# Edits to a minibinder against beta-chimaerin

The target is the Rho-GAP domain of mouse beta-chimaerin.

Target sequence: CDLTTLVKAHNTQRPMVVDICIREIEARGLKSEGLYRVSGFTEHIEDVKMAFDRDGEKADISANIYPDINIITGALKLYFRDLPIPIITYDTYSKFIEAAKISNADERLEAVHEVLMLLPPAHYETLRYLMIHLKKVTMNEKDNLMNAENLGIVFGPTLMRPPEDSTLTTLHDMRYQKLIVQILIENEDVLF

Starting binder sequence: GEREEMEREMKELVREMLREVQELKEEFKRLLKRQRERDGDDDENDDLDDVDEAKLDPEVRAALLRARAARDRMNYTMFQRTAELKAL

The two are predicted to dock like this:
Amino acid sequence: CDLTTLVKAHNTQRPMVVDICIREIEARGLKSEGLYRVSGFTEHIEDVKMAFDRDGEKADISANIYPDINIITGALKLYFRDLPIPIITYDTYSKFIEAAKISNADERLEAVHEVLMLLPPAHYETLRYLMIHLKKVTMNEKDNLMNAENLGIVFGPTLMRPPEDSTLTTLHDMRYQKLIVQILIENEDVLF
Amino acid sequence: GEREEMEREMKELVREMLREVQELKEEFKRLLKRQRERDGDDDENDDLDDVDEAKLDPEVRAALLRARAARDRMNYTMFQRTAELKAL
């Protein structure tokens, strides 16, 4: 189910999966070493996905059932990867890549901001919520060892992919995908 | 034409508004740093969305609210203008 349809059907600003996962991660995981980089046990990640598919907002992802927070971060990343249209939509993909290629940092930030305004409301709000969260992750770098560059590596390909599936395009774009997410995290409180 | 001119004017407006948001954030950061030095507080969190408002002197909180308001106004303006351009 695409993101716009989902939030409209549930009358929410963003998917409940995203809200519930982020709240849990912020409650017990911000100081976990390698947060978002370390992989949780795959079978348990799939269990969490199935729990959300079955129970929606009533899914129980507490420490009593999933003590390893990397299962929750894994489930969240899987959710974003499985969206039929990525958070950064196909229509805006090339515009974000072109913005990231601008060498002057002030001009680049202005260009990134302009493209953000083109996102559908559900995509914009979900991205905003995620970027605020990832900024909090970077504020705990002393404990979790994750900065905006590290998170950009993880979330670049997680949040965006080209409309035309090409290995060469994907390889050439990866550094810009990383940079876009890094910029969004570092500047979230000015951009959003 | 009319559309291209409106797009150019909107781009300049947003550029000016973004600069204002950045300037107001810098003002907030300066005031926050002064308060923290006075209080012996080594917290470095100056994020407009994450800072602990309950601990702020009234002047510092006012600066925070001004920066947030400018950002909110900028983004609202952009959404409205983008919608108007799409309607053309």
């Amino acid at each position: 189910c695409d993101l716009t349809t989902l939030v409209k059907a549930h009358n929410t600003q963003r998917p409940m999966v995203v809200d519930i996962c982020i709240r849990e991660i912020e409650a017990r995981g911000l100081k976990s070493e390698g947060l978002y980089r370390v992989s949780g046990f795959t079978e348990h990640i799939e269990d969490v996905k199935m729990a959300f598919d079955r129970d929606g907002e009533k899914a129980d992802i507490s420490a009593n059932i999933y003590p390893d927070i990397n299962i929750i971060t894994g489930a969240l990343k899987l959710y974003f990867r499985d969206l039929p249209i990525p958070i950064i939509t196909y229509d805006t993909y090339s515009k974000f890549i072109e913005a990231a290629k601008i060498s002057n940092a002030d001009e680049r930030l202005e260009a990134v901001h302009e493209v953000l305004m083109l996102l559908p409301p559900a995509h914009y709000e979900t991205l905003r919520y995620l970027m605020i969260h990832l900024k909090k992750v970077t504020m705990n770098e002393k404990d979790n060892l994750m900065n905006a560059e590290n998170l950009g590596i993880v979330f670049g390909p997680t949040l965006m992919r080209p409309p035309e599936d090409s290995t060469l395009t994907t390889l050439h774009d990866m550094r810009y995908q990383k940079l876009i997410v890094q910029i969004l995290i570092e500047n979230e409180d000015v951009l959003f | 034409g009319e559309r291209e001119e409106m797009e150019r004017e909107m781009k300049e407006l947003v550029r000016e508004m973004l600069r204002e948001v950045q300037e107001l954030k810098e003002e907030f950061k300066r005031l926050l740093k002064r308060q923290r030095e006075r209080d012996g507080d080594d917290d470095e969190n100056d994020d407009l969305d994450d800072v602990d408002e309950a601990k702020l002197d009234p002047e510092v909180r006012a600066a925070l609210l001004r920066a947030r308001a400018a950002r909110d106004r900028m983004n609202y303006t952009m959404f409205q203008r983008t919608a108007e351009l799409k309607a053309l």

Every structure and effect on binding described here comes from computation, not from experiment.

## Design 1: Arg71 to Glu

The starting binder is the first template, the best design so far against which edits are judged. Changing its Arg71 to Glu, in helix 2, is predicted to be very damaging.

Arginine hydrogen-bonds to the backbone of target Asp189 and rests against target Val190 and Phe192. With glutamate, the binder cannot be placed reliably. Glutamate cannot donate that hydrogen bond, and the nearby acidic residues probably repel it.

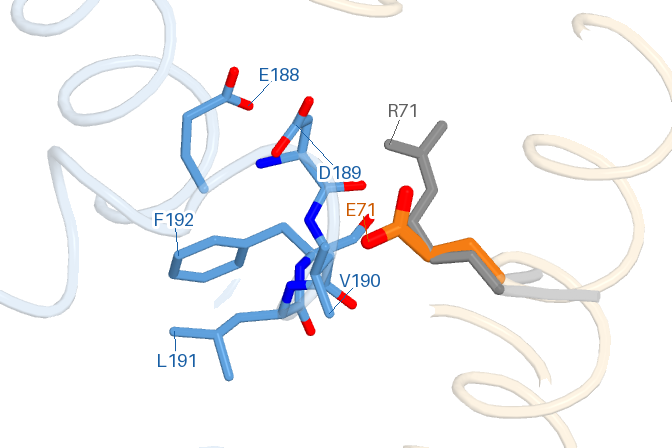
Arg71 to Glu, overlaid on the template's pose near target Asp189, Val190 and Phe192, with the old side chain gray, the new one orange and target residues blue. Dashes in these pictures mark polar contacts in a single prediction; the text counts only contacts that most of the models share.

## Design 2: Asp47 to Gln

Predicted binding is greatly reduced by Asp47 to Gln in the binder's loop.

Aspartate forms a salt bridge with target Lys135, though it lies near the like charges of target Glu188 and Asp189. Glutamine gives up the bridge and bonds to the backbone of target Ile132. Meanwhile, binder Leu48 and Arg71 lose their hydrogen bonds to target Asp189, a disturbance that may matter more than the charge.

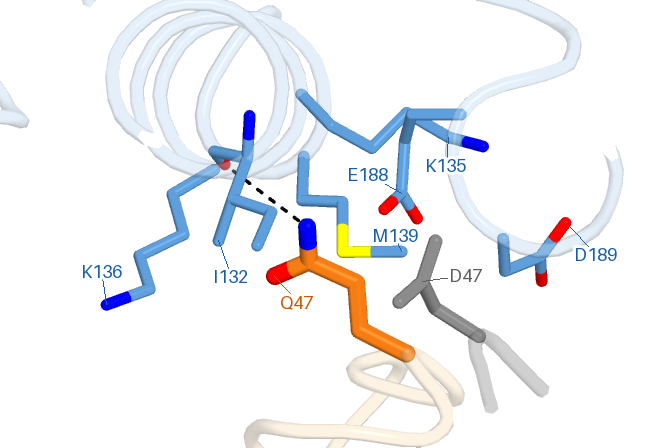
Asp47 to Gln, with target Ile132, Lys135, Met139, Glu188 and Asp189.

## Design 3: Asp47 to Gly and Met78 to Arg

Combining Asp47 to Gly in the loop with Met78 to Arg in helix 2 is predicted to impair binding.

Glycine loses the bridge to target Lys135 and only grazes target Asp189. The new arginine keeps methionine's contact with target Met117 and adds a hydrogen bond to target Tyr124, but binder Arg71 slips off target Val190 and Phe192. Either edit could be responsible.

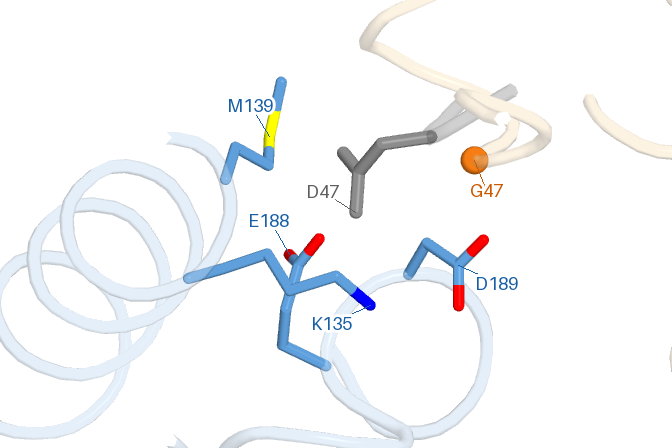
Asp47 to Gly, with target Lys135, Met139, Glu188 and Asp189.

## Design 4: Leu18 to Ile and Arg71 to Met

Leu18 to Ile in helix 1, together with Arg71 to Met in helix 2, is predicted to be severely damaging.

No dependable model of the complex emerges. Methionine is hydrophobic enough for target Val190 and Phe192, but lacks arginine's charge and hydrogen-bond donors. That loss would fit design 1, although the branched isoleucine may also sit poorly where leucine meets target Glu110.

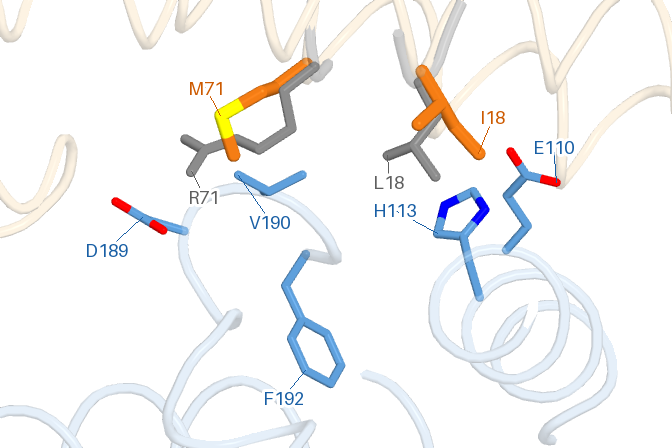
Leu18 to Ile and Arg71 to Met, overlaid on the template's pose near target Glu110, His113, Asp189, Val190 and Phe192.

## Design 5: Leu18 to Pro

The single edit Leu18 to Pro is predicted to impair binding greatly.

Leucine lies against target Glu110, whereas the proline design has no trustworthy placement on the target. Proline lacks the amide hydrogen needed for helical hydrogen bonding, so it may distort helix 1 as well as remove leucine's contact.

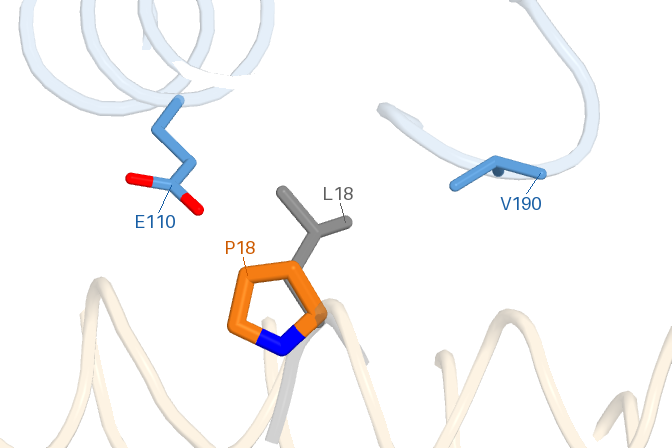
Leu18 to Pro, overlaid on the template's pose near target Glu110 and Val190.

## Design 6: Arg71 to Lys and Phe79 to Leu

With Arg71 to Lys and Phe79 to Leu, both in helix 2, predicted binding is sharply reduced.

Lysine preserves the bond to target Asp189 and the contact with target Val190, but misses target Phe192. Leucine makes no lasting contact where phenylalanine meets target Met117 and Tyr124. Binder Asn75 also loses its bond to the backbone of target Leu191. Both edits look conservative, yet both shed contacts, and their costs cannot be separated.

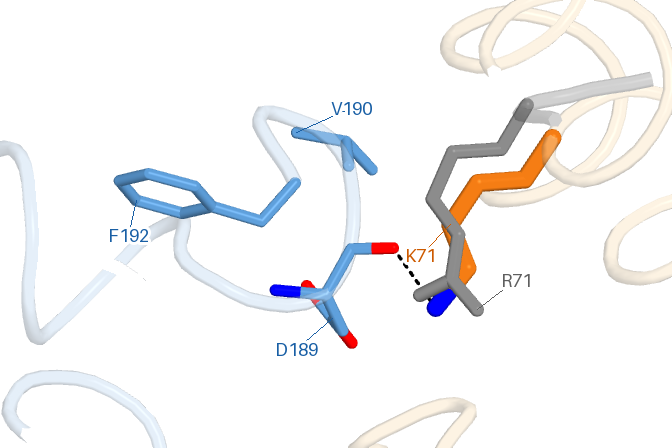
Arg71 to Lys, with target Asp189, Val190 and Phe192.

## Design 7: Asp50 to Tyr and Thr82 to Met

Pairing Asp50 to Tyr in the loop with Thr82 to Met in helix 2 is predicted to be advantageous.

Tyrosine retains aspartate's contacts with target Lys136 and Met139, reaches target Lys135 and hydrogen-bonds to the backbone of target Ile132. Methionine settles against target Met117, which threonine only brushes. The larger side chains plausibly bury more surface, outweighing losses such as the bond from binder Asn75 to target His113. Neither edit can be credited alone, and both enter the new template.

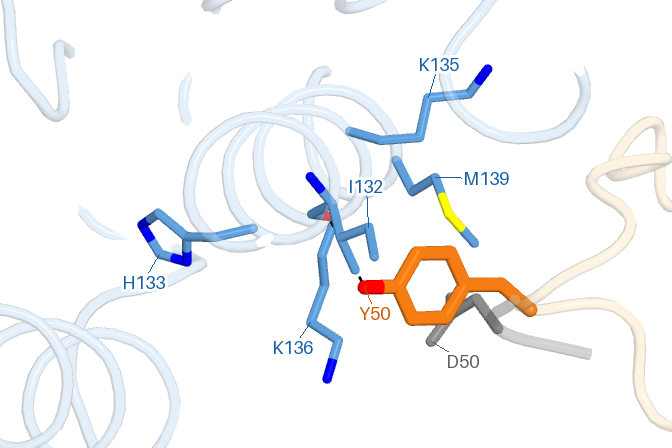
Asp50 to Tyr, with target Ile132, Lys135, Lys136 and Met139.

## Design 8: Val14 to Arg

Val14 to Arg, in helix 1, is predicted to improve binding.

Valine touches target Met117. Arginine instead extends along target Glu110, His113 and Glu114 and hydrogen-bonds to the histidine. Nearby salt bridges rearrange: binder Lys11 gains one to target Glu114, while binder Arg15 loses that partner and binder Arg19 loses target Glu110. A long, positive hydrogen-bond donor appears to suit this acidic helix face. This design becomes the template.

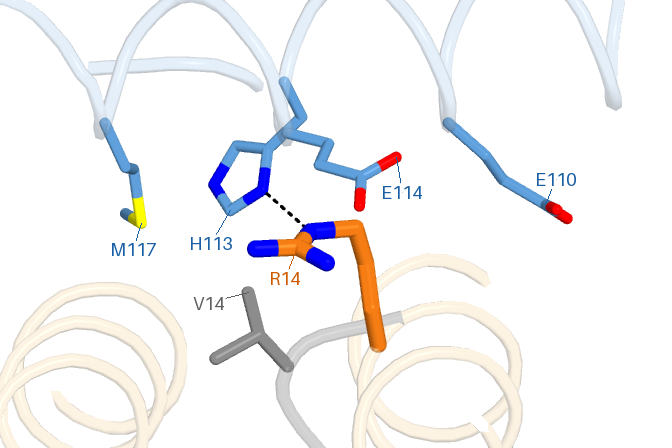
Val14 to Arg, with target Glu110, His113, Glu114 and Met117.

## Design 9: Val21 to Asn and Asp49 to Ala

Predicted binding is reduced when Val21 to Asn in helix 1 accompanies Asp49 to Ala in the loop.

Valine's hydrophobic contact with target Val190 is not sustained by the polar asparagine. Alanine removes a negative charge near target Glu188 and touches target Ile132, but binder Tyr50 loses its hydrogen bond to that isoleucine. The cost could arise in the helix or the loop.

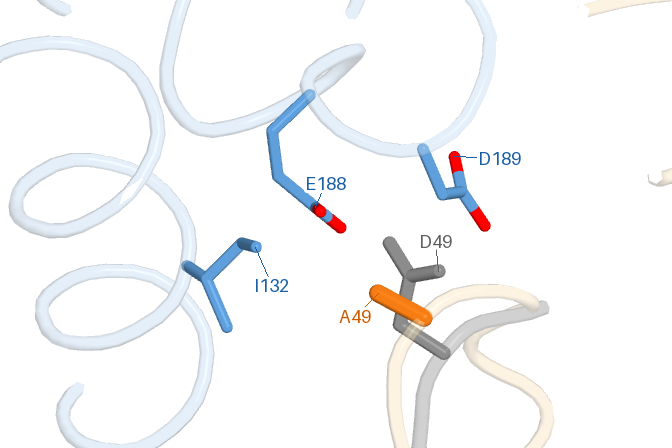
Asp49 to Ala, with target Ile132, Glu188 and Asp189.

## Design 10: Asn75 to Asp

In helix 2, Asn75 to Asp is predicted to be highly damaging.

Asparagine hydrogen-bonds to target His113 and the backbone of target Leu191 while touching target Met117. The edited binder finds no convincing bound arrangement. Aspartate has nearly the same shape, so the likely causes are the missing amide donor and a charge brought into a partly hydrophobic site.

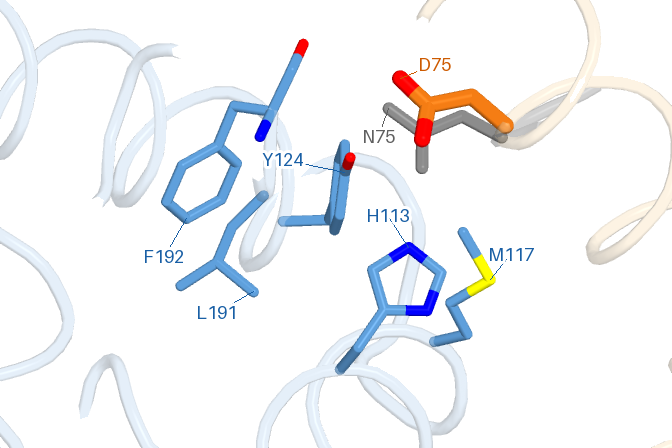
Asn75 to Asp, overlaid on the template's pose near target His113, Met117 and Leu191.

## Design 11: Phe79 to Lys

Phe79 to Lys, in helix 2, is predicted to be tolerated.

Like phenylalanine, lysine lies against target Met117 and Tyr124, presumably through its long hydrocarbon stem. A ring therefore seems unnecessary if the side chain reaches this patch, which the leucine in design 6 does not. With no clear gain, the template keeps phenylalanine.

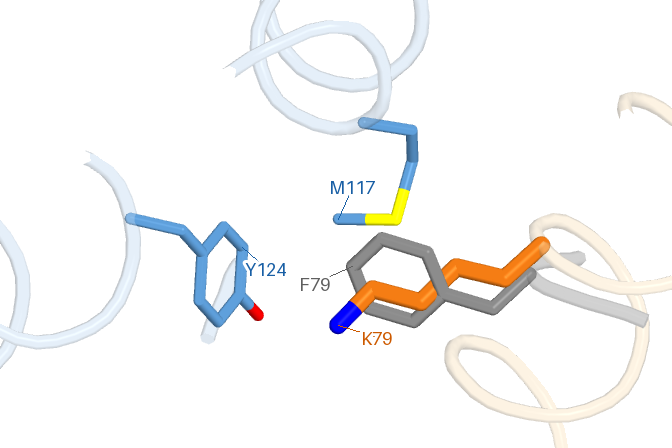
Phe79 to Lys, with target Met117 and Tyr124.

## Design 12: Asn45 to Phe and Asn75 to Leu

Together, Asn45 to Phe in the loop and Asn75 to Leu in helix 2 are predicted to impair binding.

Phenylalanine meets target Met139, as the asparagine it replaces does. Leucine fits against target Met117 and Phe192 but cannot hydrogen-bond to target His113 or Leu191. Hydrophobic contact may be an incomplete substitute for those bonds, though the loop edit could contribute.

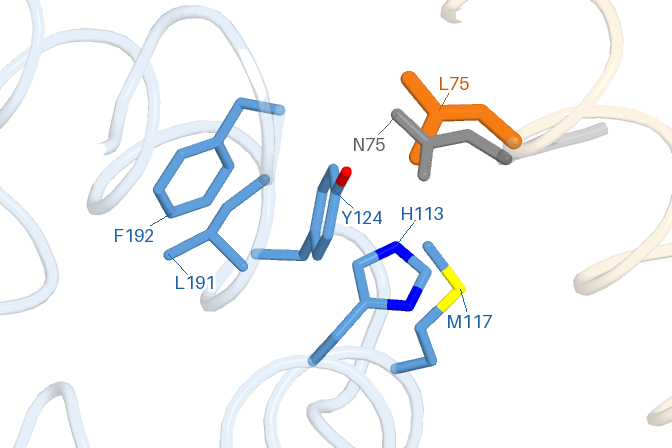
Asn75 to Leu, with target His113, Met117, Leu191 and Phe192.

## Design 13: Arg15 to Tyr and Met74 to Thr

A large reduction in predicted binding follows Arg15 to Tyr in helix 1 with Met74 to Thr in helix 2.

Tyrosine still touches target Glu110 but forfeits arginine's salt bridge. Threonine scarcely reaches target His113, on which methionine rests, and binder Arg14 loses its hydrogen bond to the same histidine. Lost charge pairing and looser contact may both play a part.

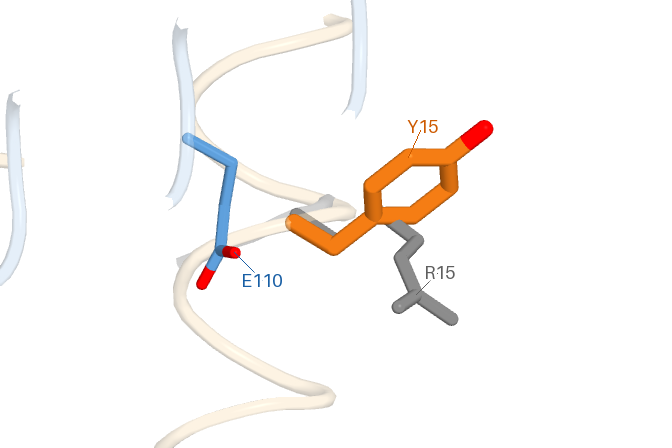
Arg15 to Tyr, with target Glu110.

## Design 14: Asp47 to Ser

Predicted binding is essentially unchanged by Asp47 to Ser in the loop.

Serine trades the salt bridge with target Lys135 for a hydrogen bond to target Glu188, and removes a negative charge from acidic surroundings. These effects may balance. Unlike glutamine on the earlier template, it also leaves the binder's hydrogen bonds to target Asp189 intact. The edit is not carried forward.

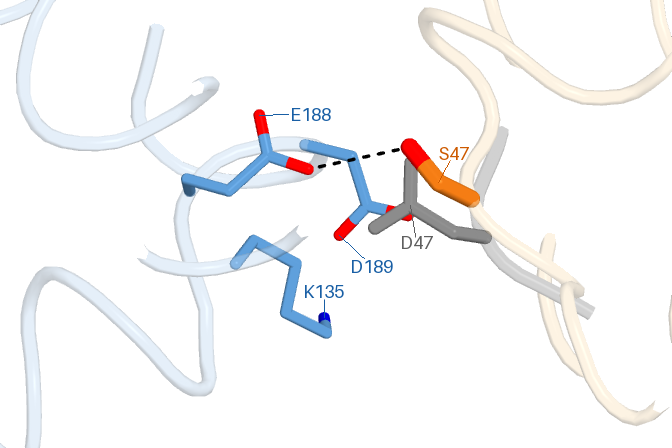
Asp47 to Ser, with target Lys135, Glu188 and Asp189.

## Design 15: Phe79 to His

Changing Phe79 to His in helix 2 is predicted to be tolerated.

The smaller, more polar ring keeps phenylalanine's contacts with target Met117 and Tyr124, although binder Asn75 and Met82 lose touch with that methionine. As with lysine, reaching the patch seems to matter more than being strongly hydrophobic. The template stays as it is.

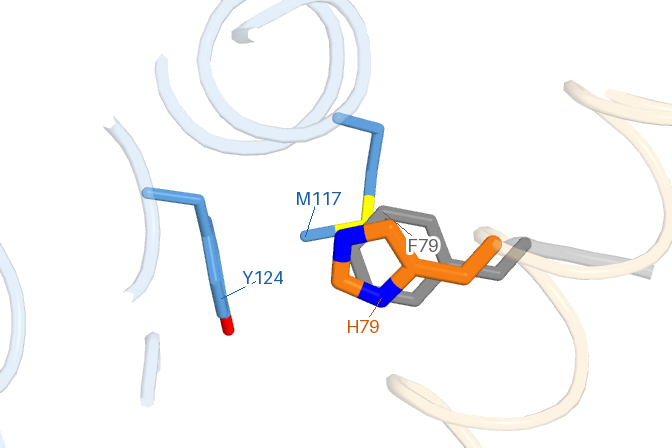
Phe79 to His, with target Met117 and Tyr124.

## The resulting binder: Val14 to Arg, Asp50 to Tyr and Thr82 to Met

Design 8 is the best overall. Its predicted binding is greatly improved over the start, and its interface is modelled with confidence.

Final binder sequence: GEREEMEREMKELRREMLREVQELKEEFKRLLKRQRERDGDDDENDDLDYVDEAKLDPEVRAALLRARAARDRMNYTMFQRMAELKAL

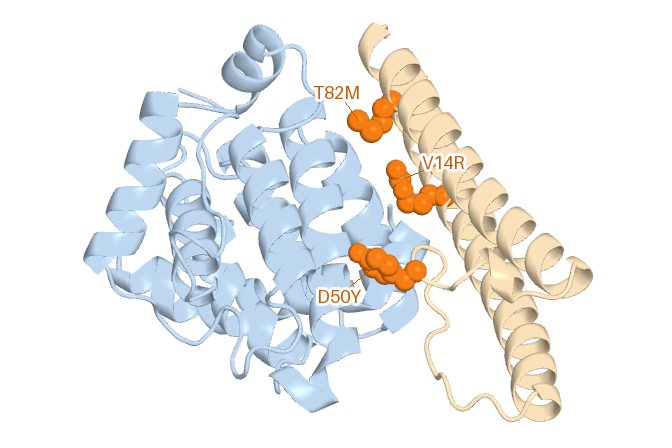
The whole final complex, with the target pale blue, the binder pale orange and the edited side chains Arg14, Tyr50 and Met82 as orange spheres.

## What this target wants from a binder

On binder helix 1, the predictions favor long, positive side chains at positions 11, 14 and 15, facing target Glu110, His113 and Glu114. Hydrophobic Leu18 and Val21 complete this face of the binder.

On binder helix 2, they favor Arg71 and Asn75, which can donate hydrogen bonds to the target's backbone at Asp189 and Leu191. Binder methionines at 74, 78 and 82 cover target His113, Met117 and Leu118, although none is tested alone. Binder position 79 accepts Phe, His or Lys, all of which reach target Met117 and Tyr124.

In the binder's loop, they favor Asp or Ser at 47 and, in combination with Met82, a tyrosine at 50 beside target Ile132, Lys136 and Met139.

The clearest things to avoid are acidic residues at binder positions 71 and 75, proline at 18 and glutamine at 47. Paired edits also caution against giving up the charge at 15, the hydrophobic contacts at 21 and 74, or the hydrogen bonds at 75.